An arginine on a loop marks one edge of the binding site on the iron-sulfur cluster assembly protein CyaY from Pseudoalteromonas atlantica. Beside it lie strands bearing isoleucines, an alanine and a tryptophan. An antibody Fv was mutated against this surface, each round starting from the best design so far, the incumbent. Every structure and effect described here came from computational prediction, not measurement.

Target sequence: MNDSQYHQLIDDLLINLEEMLDDVEADIDYESASSILTLIFVNGSKIIINKQPPLHQLWVATKFNGHHFNYQDGLWIDERTGVEFWQFMNDAASKQAEVPVSFPRPTE

Starting Fv: VH: QVQLQESGPGLVKPSQTLSLTCSFSGFSVSNIFLIIGWIRQPSGKGLEWLAHIFISFDEFYNPSLKSRLTISKDTSKNQVSLKITSVTAADTAVYFCARFLFYYTPIDSWGQGTLVTVSS VL: DIQMTQSTSSLSASVGDRVTITCRASQSISGDLNWYQQKPGKAVKLLIYWASSLESGVPSRFSGSGSGTDYTLTISSLQQEDFATYFCQQGLNWTTTFGQGTKLEIK

The prefixes H: and L: mark the binder's heavy and light chains, and unprefixed residues belong to the target. Numbering is sequential along each chain.

Round 1 tried H:F60H/L:L92Y/L:N93E. H:Phe60 had no steady contact, L:Leu92 grazed Asn65, and L:Asn93 grazed Phe64 and Asn65. Judged against the starting design, the mutations conferred greatly diminished predicted binding. No reliable pose emerged, and such light original contacts did not explain the loss.

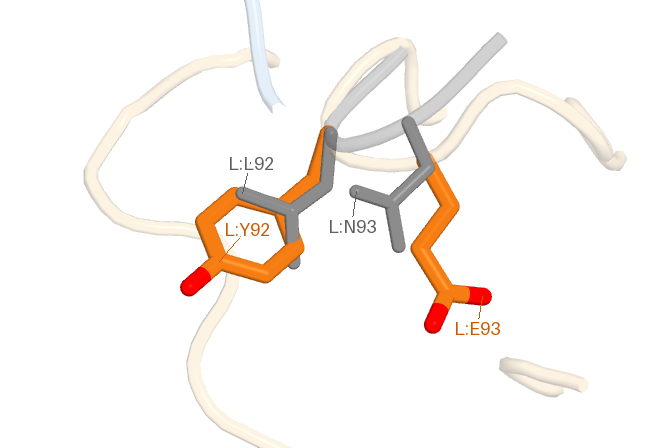
L:N93E and L:L92Y, with the old binder overlaid on the new pose, old side chains gray, new ones orange, and no target residues (blue elsewhere) near enough to draw. Here and below, any dashes link polar atoms that lie close in one sampled model; the description keeps to bonds found in a majority of the models.

Round 2 replaced three aromatics through H:F102S/H:Y103N/L:W94D. H:Phe102 lay on Trp59, Val60, Ala61 and Gly66 through His68. H:Tyr103 shared that last stretch, touched Arg80 and hydrogen-bonded to Asp78. L:Trp94 covered Ala61 and Phe64 through Gly66, and bonded to the Thr62 backbone. The mutant was expected to bind far less avidly than the incumbent. It could not be placed with confidence, probably because small polar side chains could not cover the surface the rings had buried.

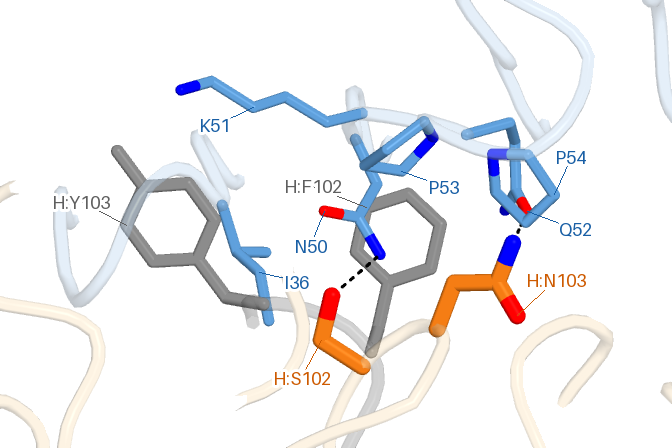
H:Y103N and H:F102S, with the old binder overlaid on the new pose, near Ile36 and Asn50 through Pro54.

Round 3 introduced H:Y103R/L:T95W, changing the tyrosine that bonded to Asp78 and a threonine with no lasting contact. This form was modelled to grip the target more tightly and became the incumbent. H:Arg103 made a salt bridge with Asp78 and a hydrogen bond to the Gly66 backbone, despite sitting near the positive Arg80. L:Trp95 rested on Phe64, and L:Trp94 gained a backbone bond to that residue. Either the charge pairing or the added aromatic contact could have been responsible.

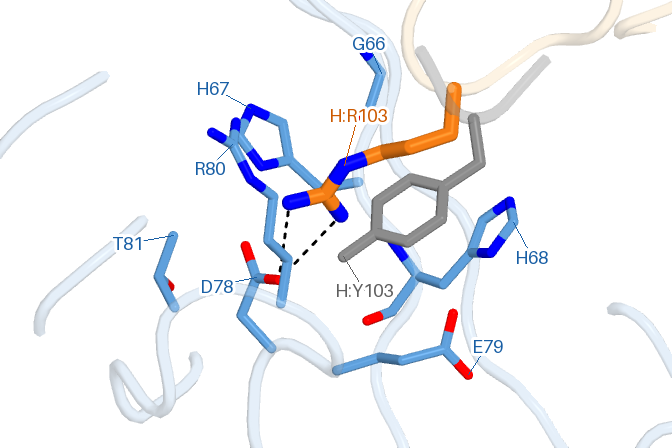
H:Y103R beside Gly66 through His68 and Asp78 through Thr81.

Round 4 tested H:I32V/H:S56E. H:Ile32 leaned on Ile36, Ile48 and Asn50, while H:Ser56 just reached Ile48. With these mutations, affinity was predicted to fall steeply, and the incumbent stayed. The model found no dependable pose, leaving the cause unclear.

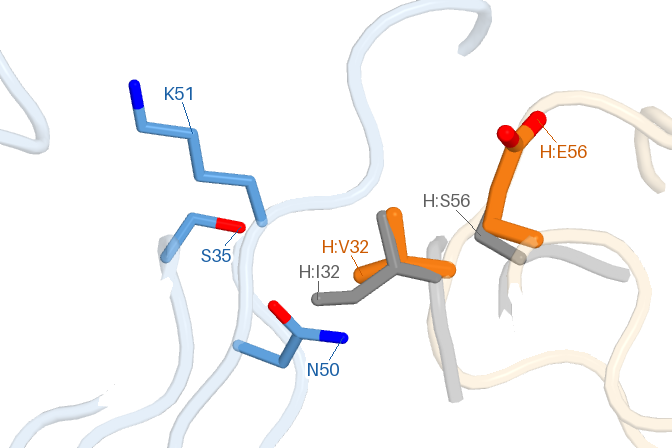
H:I32V and H:S56E, with the old binder overlaid on the new pose, near Ser35, Asn50 and Lys51.

Round 5 repeated that pair and changed a serine with no steady contact, giving H:I32V/H:S56E/L:S52D. Compared with the incumbent, the set conferred essentially no change in predicted binding and was not kept. H:Val32 preserved the isoleucine's contacts, while neither new acid engaged the target. The contacts did not explain why adding L:S52D erased the previous round's loss.

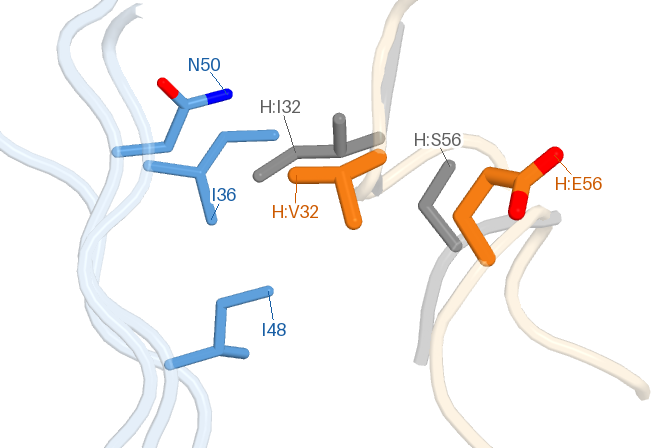
H:I32V and H:S56E with Ile36, Ile48 and Asn50.

Round 6 made H:Y104M/L:S30E. H:Tyr104 lay against Arg80 and hydrogen-bonded to it, and L:Ser30 shared a backbone hydrogen bond with the same arginine. The mutant was predicted to bind less avidly than the incumbent. H:Met104 still touched Arg80 and L:Glu30 formed a salt bridge with it, but H:Phe33 and H:Phe57 left Ala61. The new charge pair may not have repaid the lost hydrogen bonds and packing.

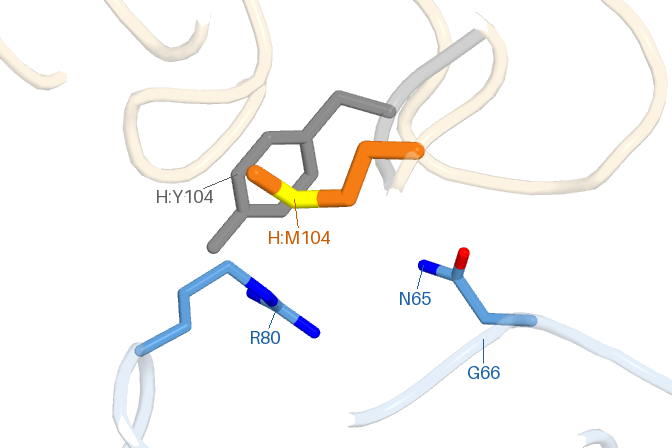
H:Y104M with Asn65, Gly66 and Arg80.

Round 7 combined H:R103K/L:D32V/L:L92I. H:Arg103 had paired with Asp78, L:Asp32 had paired with Arg80, and L:Leu92 had a backbone hydrogen bond to Asn65. This form was computed to grip far less tightly. Its pose was uncertain. Removing the acidic partner of Arg80 was a plausible cause, though the two milder substitutions could also have contributed.

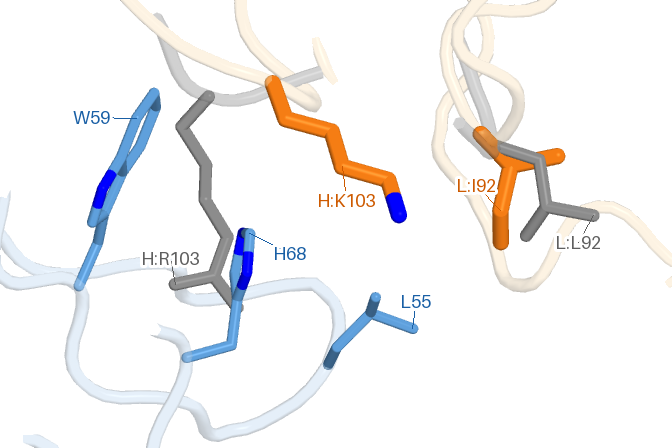
H:R103K and L:L92I, with the old binder overlaid on the new pose, near Leu55, Trp59 and His68.

Round 8 applied H:S56E/H:P106H. The serine brushed Ile48, and the proline had no regular contact. Affinity was predicted to rise greatly, and the mutant became the incumbent. H:Glu56 still only brushed Ile48, and H:His106 stayed off the target. H:Arg103, however, shifted from Gly66 and His67 toward Leu55 and Trp59 and formed a salt bridge with Glu79. Replacing the proline may have reshaped the third heavy-chain loop, but neither mutation was tested alone.

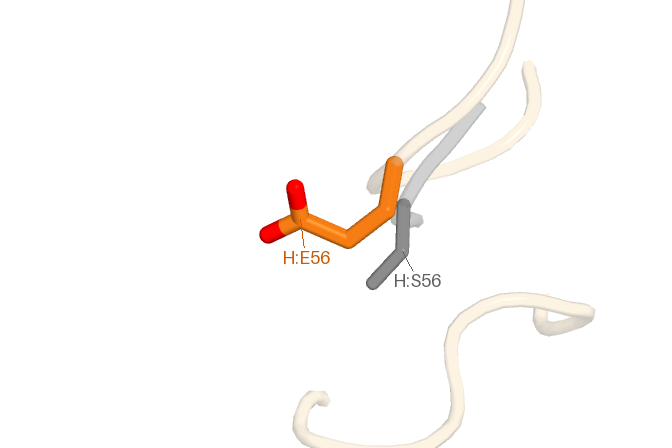
H:S56E, with no target residue near enough to draw.

Round 9 tried H:F60D/L:D32T. H:Phe60 now skimmed Thr62 and Lys63, and L:Asp32 held its salt bridge with Arg80. Judged against the incumbent, the pair conferred much weaker predicted binding. No trustworthy pose resulted. Threonine cannot supply the aspartate's charge, which may have mattered, as may the loss of the phenyl ring.

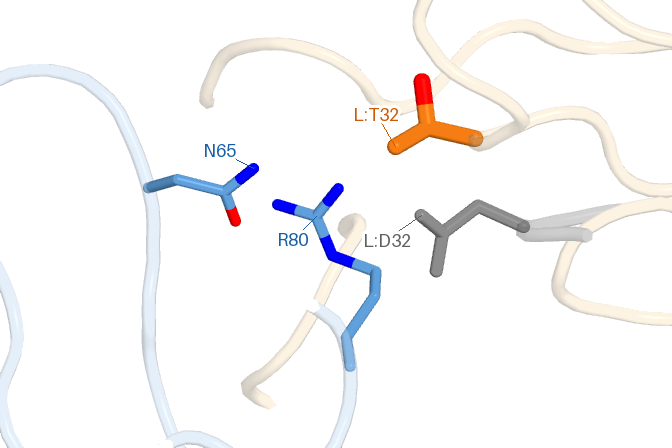
L:D32T with Asn65 and Arg80.

Round 10 tested L:W50E/L:L92T. The tryptophan lay against Arg80, and the leucine had its backbone bond to Asn65. The mutant was expected to bind less avidly than the incumbent. L:Thr92 kept that bond, but L:Glu50 hardly reached Arg80. An aromatic face can hold an arginine's flat, charged group, and here it seemed more useful than an acid that formed no salt bridge.

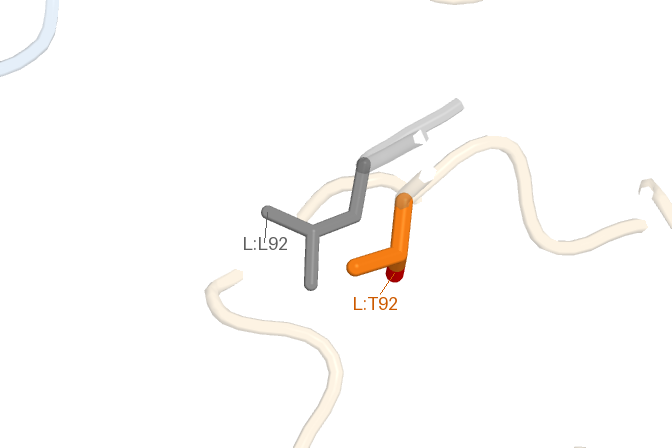
L:L92T, with no target residue within drawing distance.

Round 11 brought H:R103G/L:L92Y/L:N93E. H:Arg103 touched Leu55, Trp59 and His68 and paired with Glu79, while both light-chain residues bordered Asn65. This form was modelled to grip far less tightly. H:Gly103 only grazed the target and H:Phe102 lost Trp59, whereas the new light-chain residues kept the old contacts. Losing the side chain at H:103 probably hurt, though both light-chain mutations had also featured in the loss of round 1.

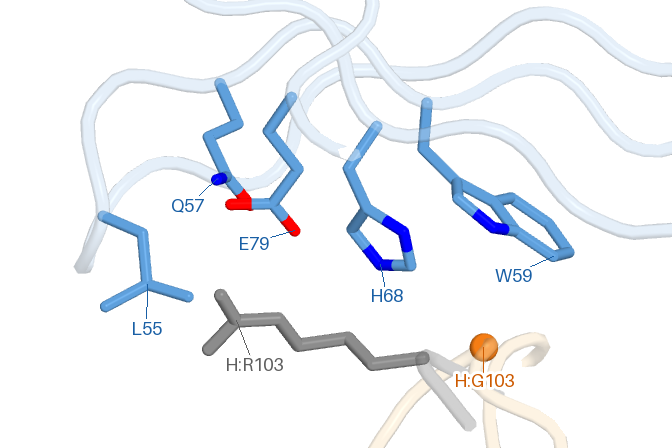
H:R103G with Leu55, Gln57, Trp59, His68 and Glu79.

Round 12 made H:F60H/L:N93E. The phenylalanine lightly touched Thr62 and Lys63, and the asparagine Phe64 and Asn65. With this pair, affinity was predicted to decrease. H:His60 grazed only Lys63 and L:Glu93 only Phe64. Contacts with Val60, Ala61 and Thr62 were lost while others appeared, suggesting that changes at the rim had shifted the central packing.

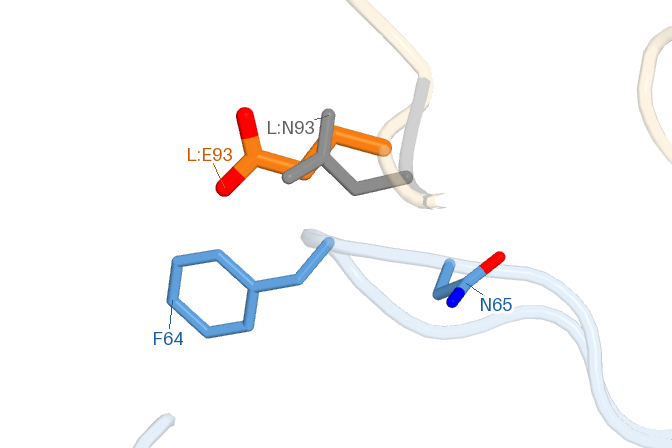
L:N93E with Phe64 and Asn65.

Round 13 introduced H:F102L/L:N93L. H:Phe102 covered Trp59, Val60, Ala61 and Gly66, and L:Asn93 skirted Phe64 and Asn65. Relative to the incumbent, the mutations conferred sharply diminished predicted binding. The pose was unresolved. Together with round 2, this suggested that the patch favored a broad, flat ring, although H:Phe102 was never changed alone.

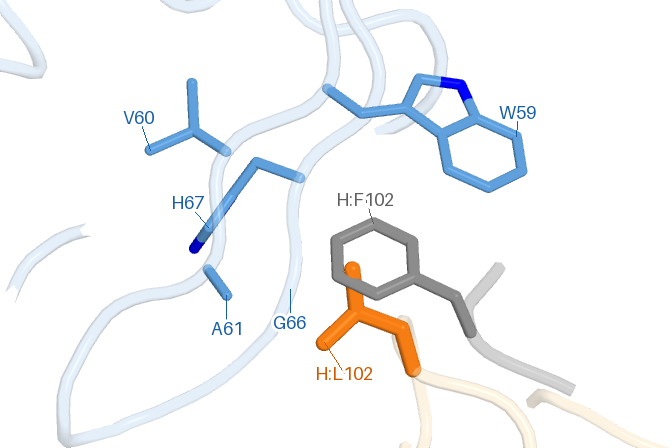
H:F102L with Trp59, Val60, Ala61, Gly66 and His67.

Round 14 combined H:V29L/H:I32V/L:G91A. H:Val29 had no steady contact, H:Ile32 rested on Ile36 and Asn50, and L:Gly91 just reached Arg80. The mutant was predicted to bind slightly more avidly and became the incumbent. H:Val32 added Ile48, while the other two gained no contacts. The first heavy-chain loop may have settled more snugly, but the small gain could not be assigned to one mutation.

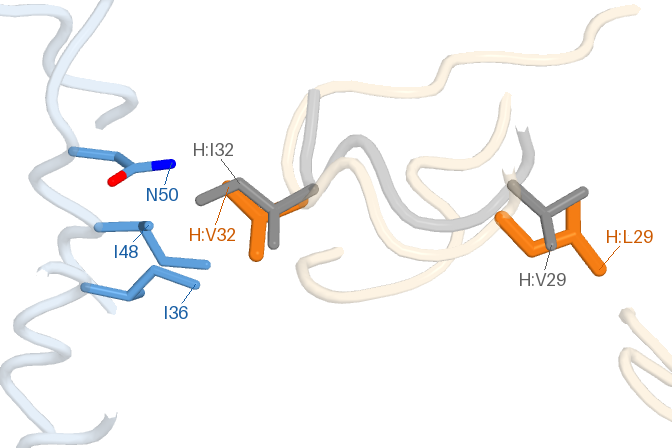
H:I32V and H:V29L with Ile36, Ile48 and Asn50.

Round 15 applied H:V32I/L:D32G, changing the valine on Ile36, Ile48 and Asn50 and the aspartate paired with Arg80. This form was computed to grip less tightly. H:Ile32 gave up Ile48, and L:Gly32 made no lasting contact. The missing salt bridge was a likely contributor, consistent with the valine and threonine tried at L:32.

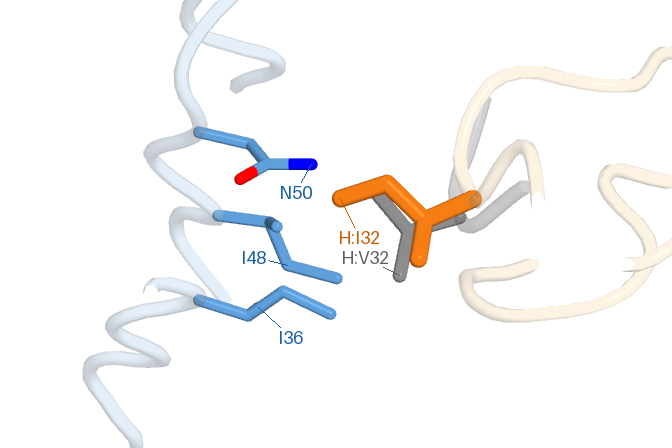
H:V32I with Ile36, Ile48 and Asn50.

Round 16 tested H:R103Q alone. The arginine touched Leu55, Trp59 and His68 and formed a salt bridge with Glu79. Affinity was predicted to increase, and the mutation was kept. H:Gln103 retained Trp59 and His68 without the salt bridge. Meanwhile H:Tyr104 gained a hydrogen bond to Glu79 and contact with Arg80, and H:Phe102 reached His67. A neutral, fairly long side chain may have preserved packing while easing repulsion near Arg80 and leaving Glu79 to the tyrosine.

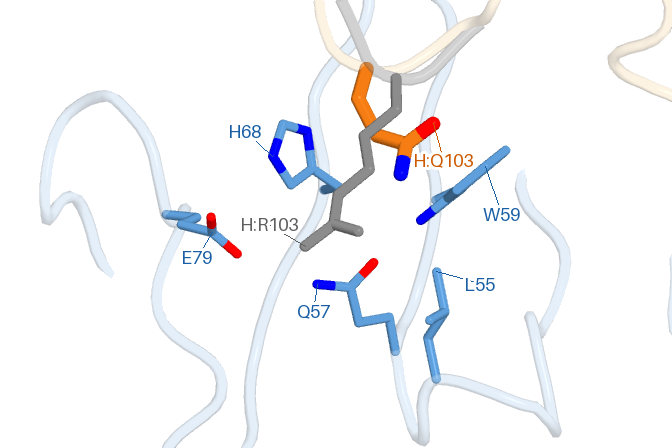
H:R103Q with Leu55, Gln57, Trp59, His68 and Glu79.

That mutant was the best design overall, with a confidently modelled interface and far better predicted binding than the start. It carried H:V29L/H:I32V/H:S56E/H:Y103Q/H:P106H and L:G91A/L:T95W.

Final Fv: VH: QVQLQESGPGLVKPSQTLSLTCSFSGFSLSNVFLIIGWIRQPSGKGLEWLAHIFIEFDEFYNPSLKSRLTISKDTSKNQVSLKITSVTAADTAVYFCARFLFQYTHIDSWGQGTLVTVSS VL: DIQMTQSTSSLSASVGDRVTITCRASQSISGDLNWYQQKPGKAVKLLIYWASSLESGVPSRFSGSGSGTDYTLTISSLQQEDFATYFCQQALNWWTTFGQGTKLEIK

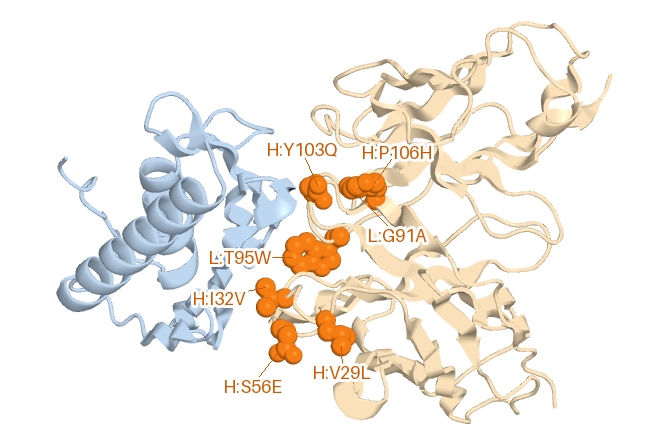
The final complex, with the target pale blue, the binder pale orange and side chains that differ from the start as orange spheres.

The predictions favored aromatic cover for the target's strands: H:Phe33 and H:Phe57 over Ile48 and Ala61, and H:Phe102 across Trp59 through Ala61, Gly66 and His67. A branched hydrophobic residue at H:32 suited Ile36, and tryptophans at L:94 and L:95 suited the Phe64 loop. Arg80 was best served by the acid L:Asp32 together with the rings of L:Trp50 and H:Tyr104. At H:103, neutral glutamine was preferred to arginine, and the H:Glu56 and H:His106 pair helped despite scant direct contact.

The predictions disfavored stripping the central rings, neutralizing L:Asp32, cutting H:103 down to glycine, and the replacements tried at H:Phe60 and L:Asn93. Because those mutations came in groups, the advice on any one of them remained an inference.